The target is O-acetyl-ADP-ribose deacetylase, or possibly a single domain of it. The binding site is formed by loops and is engaged by a helical minibinder of 75 residues.

Target sequence: MQRFSIVKGDIVKAKTDAIVNAANTSLLGGGGVDGAIHRAAGEELLEECKSLNGCERGEAKITKGYNLKANYVIHTPGPIWRGGKWGEDELLKNCYENSLRLAKENGLKTVAFPSISTGVYCFPVERAAKIAVNVICSFLQLDTSLEKVIMICFDEDTKEAYINAFEEYKGKDFV

Starting binder sequence: SFKKLTAEEFEELYELYKKDPREVVKALEKRFGADIIKDFMEKSPSFASLLKSEPKSFDDFMERFLNAMAAFEEQ

This is the structural model for those sequences.
Amino acid sequence: MQRFSIVKGDIVKAKTDAIVNAANTSLLGGGGVDGAIHRAAGEELLEECKSLNGCERGEAKITKGYNLKANYVIHTPGPIWRGGKWGEDELLKNCYENSLRLAKENGLKTVAFPSISTGVYCFPVERAAKIAVNVICSFLQLDTSLEKVIMICFDEDTKEAYINAFEEYKGKDFV
Amino acid sequence: SFKKLTAEEFEELYELYKKDPREVVKALEKRFGADIIKDFMEKSPSFASLLKSEPKSFDDFMERFLNAMAAFEEQ
């Protein structure tokens, strides 16, 4: 019944139809989740990413998963935190929305997300979790095609922030 | 480690970059120590590239810088 779950784990090992990559705008790899995904997928991922000619922040593009367990990767460059006055909230919202839309458009049933922008891009994790949970859960209330969305948190502090955001969302979901 | 560069610190580095990319290196050496910055320069082709080719914007400067730092720290 519940189509959204929050777990601690390694997104590279997810067996969902797609995993989401917290990418940079070049799409050519980097550190963190992005680096781990590229290393696990193999060189063909980088070659396909080159052909995409980058991706603007808040947008999303899809590739094959190559050597990953997942069949596809959805690349989405998130905001770099600058104090909240430069549209960071809206950009982060767009990352989740556009990734979910792209998954639906490609007939995918299961998607795993990392916590976008909360690593080296320094988006405050509690704030980011509230945005992500609101977007994902609101999408799932309207969408019948996605069977499962998984938030895969790198550490316990991040997982706790997402659990707290989800409990808050459920408390606000009055009819 | 390269933790805790604030947006204000990135703005200062970007202003230095616009005057002379070598001033960015000096500022980083003062903040983090010359040995770690020498190692960073030698092991990060993406950061070396940033110093040689003008970023499209402050946002691009921050992104390229942060990605280079994250990749270096994982080595």

The site includes target Asn24 to Ser26, a glycine run from Gly29 to Gly32, the basic Arg57 and Arg82, and the largely nonpolar Ile80, Val120, Tyr121 and Cys122. The starting binder meets it mainly through helix 5. All structures and binding outcomes here come from computation, not measurement. Each candidate is made from, and compared with, the current lead, which is initially the starting design.

## Candidate 1

With alanine 7 changed to lysine, the binder is predicted to be a far weaker hit than the current lead. Ala7, in helix 1, rests against target Arg82, whereas the variant cannot be placed reliably. A long, positive side chain beside an arginine may cause both crowding and repulsion.

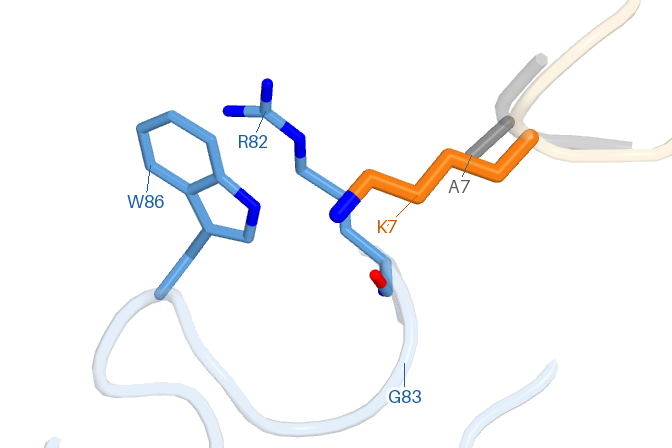
Alanine 7 to lysine, overlaid on the earlier pose, with the old side chain gray, the new one orange, and target Arg82, Gly83 and Trp86 blue. In every panel, a dashed line is a polar contact in that particular model; the discussion ignores those that don't recur across predictions.

## Candidate 2

Between the current lead and the aspartate 59 to histidine variant, the better predicted binder is the lead, by far. Asp59, in helix 5, forms a salt bridge with target Arg57. Histidine lacks the negative charge for that pairing, which may explain why no dependable binding mode emerges.

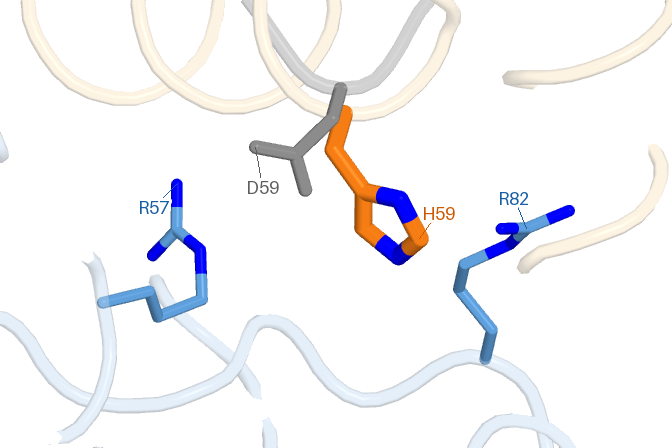
Aspartate 59 to histidine, with target Arg57 and Arg82.

## Candidate 3

If glutamate 63 is changed to arginine, the predicted verdict for binding is severe impairment. Glu63 lies against target Asn24 and Thr25, hydrogen bonds to the Thr25 backbone and side chain, and forms a salt bridge with Arg57. The variant has no convincing pose, plausibly because arginine cannot accept those hydrogen bonds and would repel Arg57.

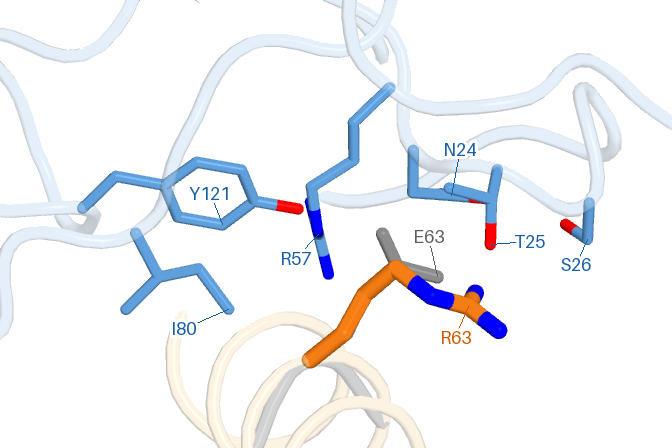
Glutamate 63 to arginine, overlaid on the earlier pose, with target Asn24, Thr25 and Arg57.

## Candidate 4

The binder carrying asparagine 67 to threonine is computed to be a hit comparable to the current lead. Asn67 sits against target Asn24, while threonine only grazes Asn24, Gly29 and Gly30, and binder Ala70 loses its packing with target Val120. These contacts seem to tolerate some loosening, but the change is not kept.

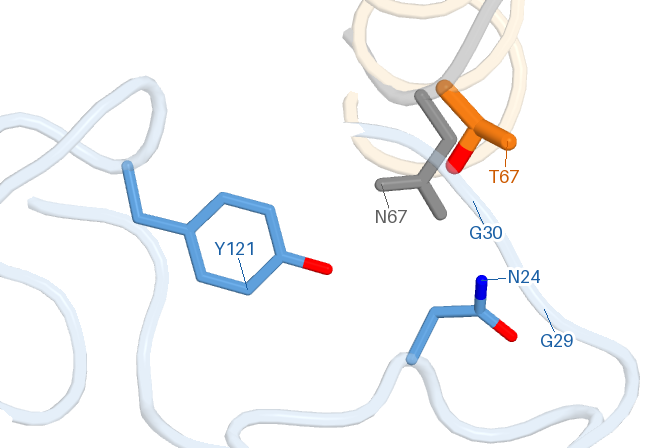
Asparagine 67 to threonine, with target Asn24, Gly29, Gly30 and Tyr121.

## Candidate 5

Of the current lead and the phenylalanine 65 to leucine variant, the better modelled binder is the variant. Neither side chain touches the target consistently, so the contacts do not explain the gain. Leucine might alter how helix 5 settles against the rest of the binder. This candidate becomes the current lead.

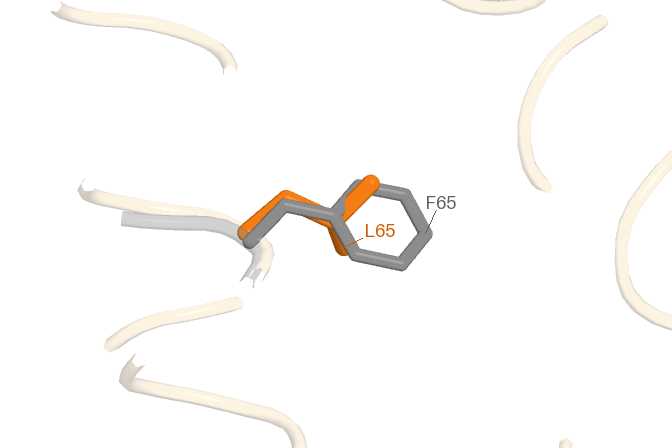
Phenylalanine 65 to leucine, with no target residue near enough to be drawn.

## Candidate 6

If alanine 70 is changed to glycine, binding is expected to be impaired. Ala70 brushes target Gly31 and Val120, and glycine keeps only the faint Val120 contact. Removing the methyl group probably costs some packing and may also destabilize the helix, since glycine makes a backbone more flexible.

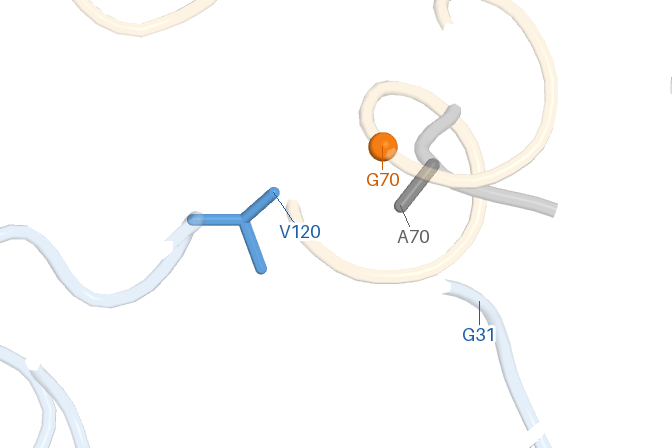
Alanine 70 to glycine, with target Gly31 and Val120.

## Candidate 7

With phenylalanine 58 to arginine and alanine 71 to leucine, the binder is a far weaker predicted hit than the current lead. In the lead, Phe58 lies against target Arg82 and Ala71 just reaches target Gly31; the variant finds no reliable placement. Repulsion between the new arginine and Arg82 is plausible, although this candidate cannot separate the two changes.

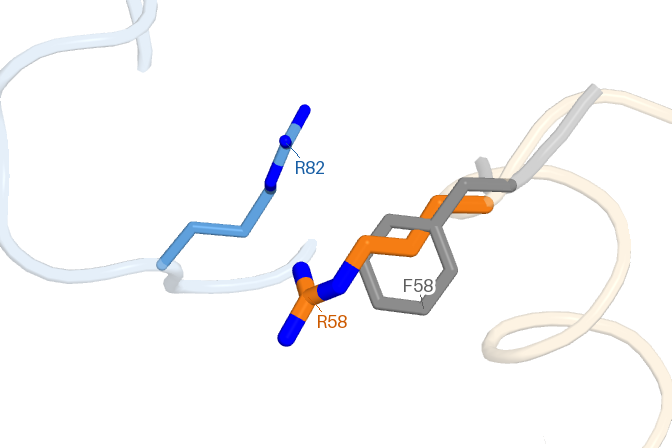
Phenylalanine 58 to arginine, with target Arg82.

## Candidate 8

Between the current lead and the glutamate 63 to lysine variant, the lead is predicted to bind much better. The Glu63 carboxylate engages target Thr25 and Arg57, and with lysine the model settles on no credible complex. As with arginine, the likely cause is a positive group where the target offers hydrogen bond donors and a positive charge of its own.

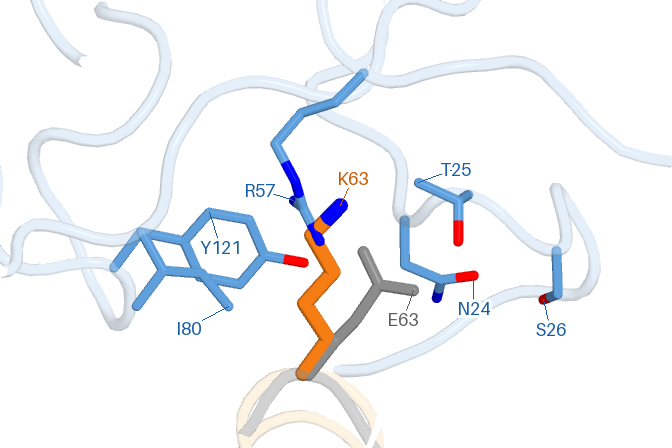
Glutamate 63 to lysine, overlaid on the earlier pose, with target Asn24, Thr25 and Arg57.

## Candidate 9

If glutamate 63 to lysine and asparagine 67 to glycine are introduced together, the computed verdict is severe impairment. Besides the Glu63 carboxylate, the binder gives up the Asn67 side chain, which in this lead contacts target Asn24 and hydrogen bonds to Tyr121. No trustworthy pose results. Lysine alone has that effect, so the contribution of glycine is unknown.

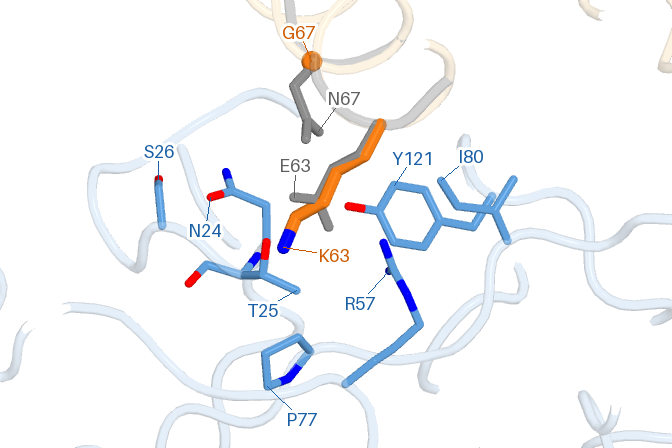
Glutamate 63 to lysine and asparagine 67 to glycine, overlaid on the earlier pose, with target Asn24, Thr25, Arg57 and Tyr121.

## Candidate 10

The binder with isoleucine 36 to leucine and alanine 71 to leucine is predicted to be a stronger hit than the current lead. Where Ala71 only skims target Gly31, Leu71 lies against Gly30 and Gly31, whose lack of side chains leaves the backbone accessible. Binder Asp59 gains packing with target Arg57, and binder Asn67 trades its hydrogen bond to target Tyr121 for one to the Gly31 backbone.

Position 36, in helix 3, has no persistent target contact before or after, so Leu71 is the likelier contributor, though neither change is isolated. Its presence here also points to Arg58 as the probable liability in candidate 7. Both leucines are carried forward.

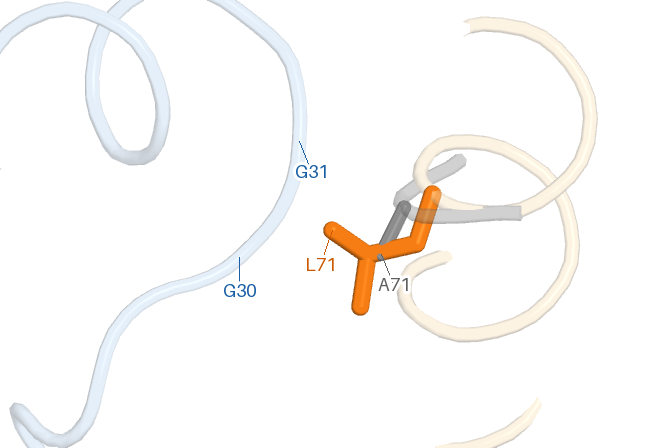
Alanine 71 to leucine, with target Gly30 and Gly31.

## Candidate 11

Of the current lead and the glutamate 63 to serine variant, the better predicted binder is the lead, by a wide margin. The variant cannot be positioned with confidence. Serine is neutral and probably too short to span target Thr25 and Arg57 as Glu63 does, suggesting that merely avoiding a positive charge here is not enough.

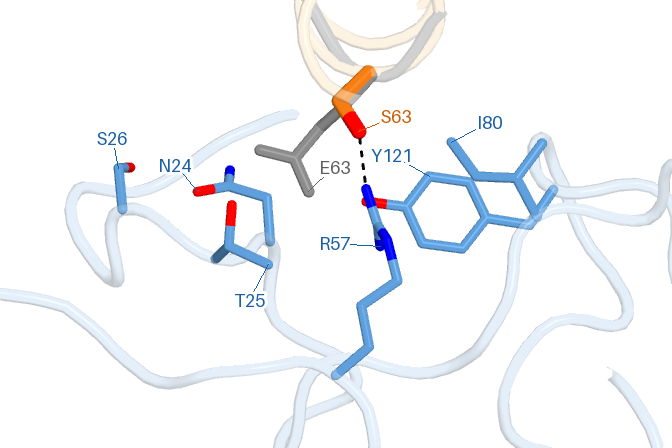
Glutamate 63 to serine, with target Asn24, Thr25 and Arg57.

## Candidate 12

If glutamate 74 is changed to asparagine, modelled binding is greatly impaired. Glu74 rests on target Gly31 and hydrogen bonds to the Gly32 backbone, while asparagine scarcely reaches Gly32. Binder Asn67 also loses its bond to Gly31, and new packing by binder Ala70 and Glu73 around target Val120 does not compensate. The glycine loop's backbone appears to favor the reach or charge of glutamate.

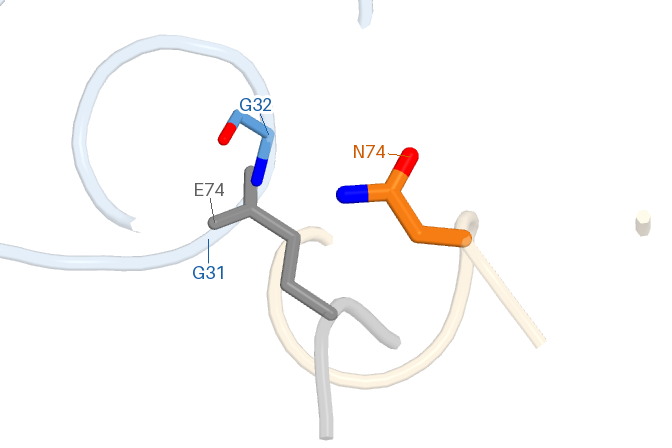
Glutamate 74 to asparagine, with the earlier binder overlaid on the new pose beside target Gly31 and Gly32.

## Candidate 13

With phenylalanine 58 changed to tyrosine, the binder is computed to be a far weaker hit than the current lead. Either ring lies against target Arg82, but binder Asp59 now leaves target Arg57 to pair with Arg82. Binder Asn67 loses its hydrogen bond to target Gly31 while gaining contact with Asn24, and binder Ala70 settles against Gly31. The added hydroxyl may thus shift the wider interface unfavorably.

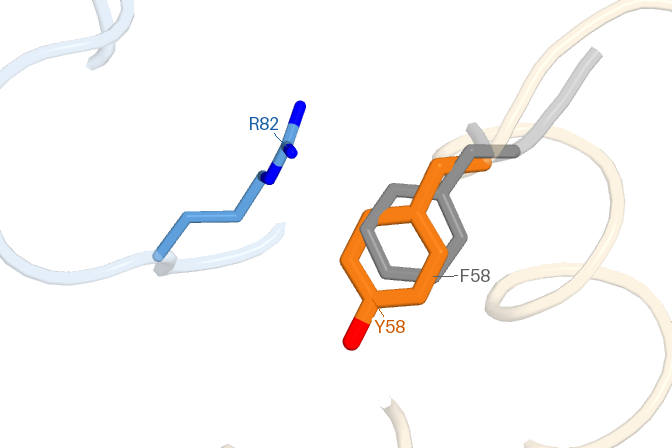
Phenylalanine 58 to tyrosine, with target Arg82.

## Candidate 14

Between the current lead and the alanine 70 to glutamine variant, the variant is predicted to bind better. Glutamine turns alanine's glancing contacts with target Gly31 and Val120 into firm packing. Its longer, helix-compatible side chain seems to fill space between these loops, consistent with the loss on shortening to glycine. The change joins the current lead.

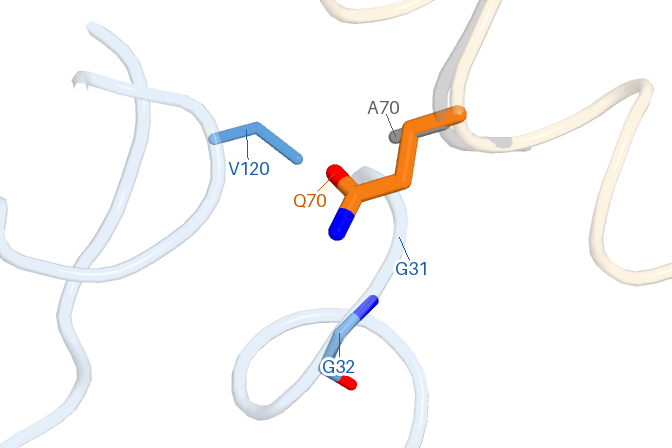
Alanine 70 to glutamine, with target Gly31, Gly32 and Val120.

## Candidate 15

If glutamate 63 to aspartate and glutamine 70 to tyrosine are introduced, the expected verdict is severe impairment. Asp63 keeps the salt bridge to target Arg57 but leaves Asn24 and Thr25, instead contacting Ile80 and Tyr121 and hydrogen bonding to the latter. Tyr70 covers target Gly31, Gly32 and Val120, while binder Leu66 loses Tyr121. The shorter acid may be unable to reach Thr25, or the bulky ring may displace the helix; the two effects are not separated.

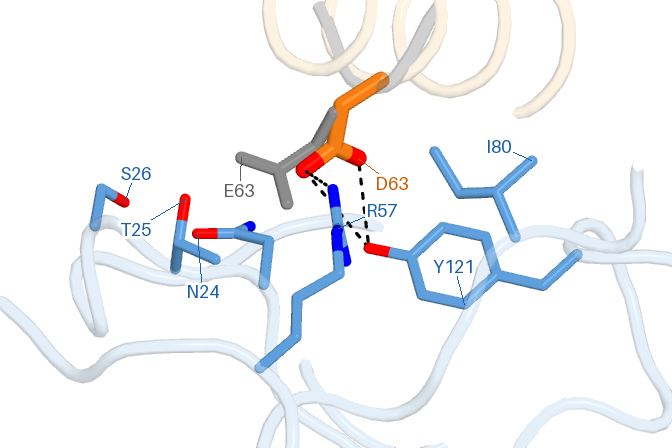
Glutamate 63 to aspartate, with target Asn24, Thr25, Arg57, Ile80 and Tyr121.

## Candidate 16

The binder carrying aspartate 59 to alanine is a much weaker predicted hit than the current lead. The salt bridge to target Arg57 gives way to marginal contact with Arg57 and Ile80. Binder Lys4, Ala7 and Leu66 also lose their packing with target Cys122, Arg82 and Tyr121, respectively. Together with the histidine result, this suggests that the charge pair helps hold the whole binder in position.

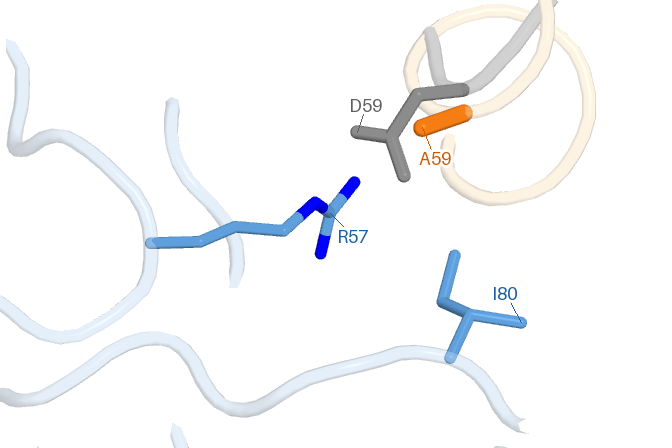
Aspartate 59 to alanine, with target Arg57 and Ile80.

## Candidate 17

Of the current lead and the leucine 66 to valine variant, the better modelled binder is the lead. Leu66 nestles against target Ile80 and Tyr121, whereas valine meets Val120. Binder Asp59 and Met62 pick up Ile80 and Tyr121, and Glu74 gains a salt bridge with target Arg39, but binder Lys4, Ala7 and Asp59 lose packing with target Cys122, Arg82 and Arg57, respectively. The shorter, branched valine probably fits this hydrophobic patch less well.

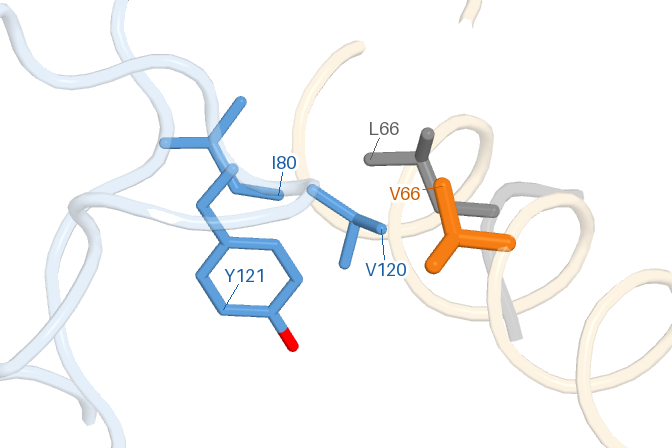
Leucine 66 to valine, with target Ile80, Val120 and Tyr121.

## Final design

The best design overall is candidate 14, which is predicted to bind far better than the start. It combines isoleucine 36 to leucine, phenylalanine 65 to leucine, alanine 70 to glutamine and alanine 71 to leucine, and its interface is modelled with confidence.

Final binder sequence: SFKKLTAEEFEELYELYKKDPREVVKALEKRFGADLIKDFMEKSPSFASLLKSEPKSFDDFMERLLNAMQLFEEQ

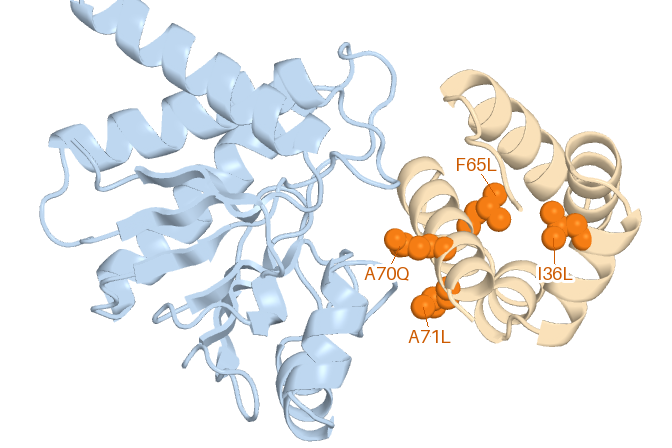
The final complex, with the target pale blue, the binder pale orange, and side chains that differ from the start as orange spheres.

## What the target wants from a binder

The predictions favor an interface carried by helix 5, with acidic side chains at specific positions. Binder Asp59 pairs with target Arg57, Glu63 spans Arg57 and Thr25, and Glu74 reaches the Gly32 backbone. Alongside them, nonpolar residues are favored: binder Phe58 against target Arg82, and Leu66 against Ile80 and Tyr121. Binder Met62 contacts target Ile80 and Arg82, and binder Lys4 contacts Cys122, but neither position is varied.

Near the target's glycine loop, the predictions favor side chains long enough to make firm contact, namely glutamine at binder position 70 and probably leucine at 71, whose gain is seen only together with Leu36. Position 67 tolerates threonine, and leucine at 65 helps without a steady target contact.

The predictions argue against positive charges facing the target's arginines, as at binder positions 7 and 63 and probably 58, and against removing the acids at 59, 63 or 74. They also disfavor glycine at 70 and the seemingly conservative tyrosine at 58 and valine at 66.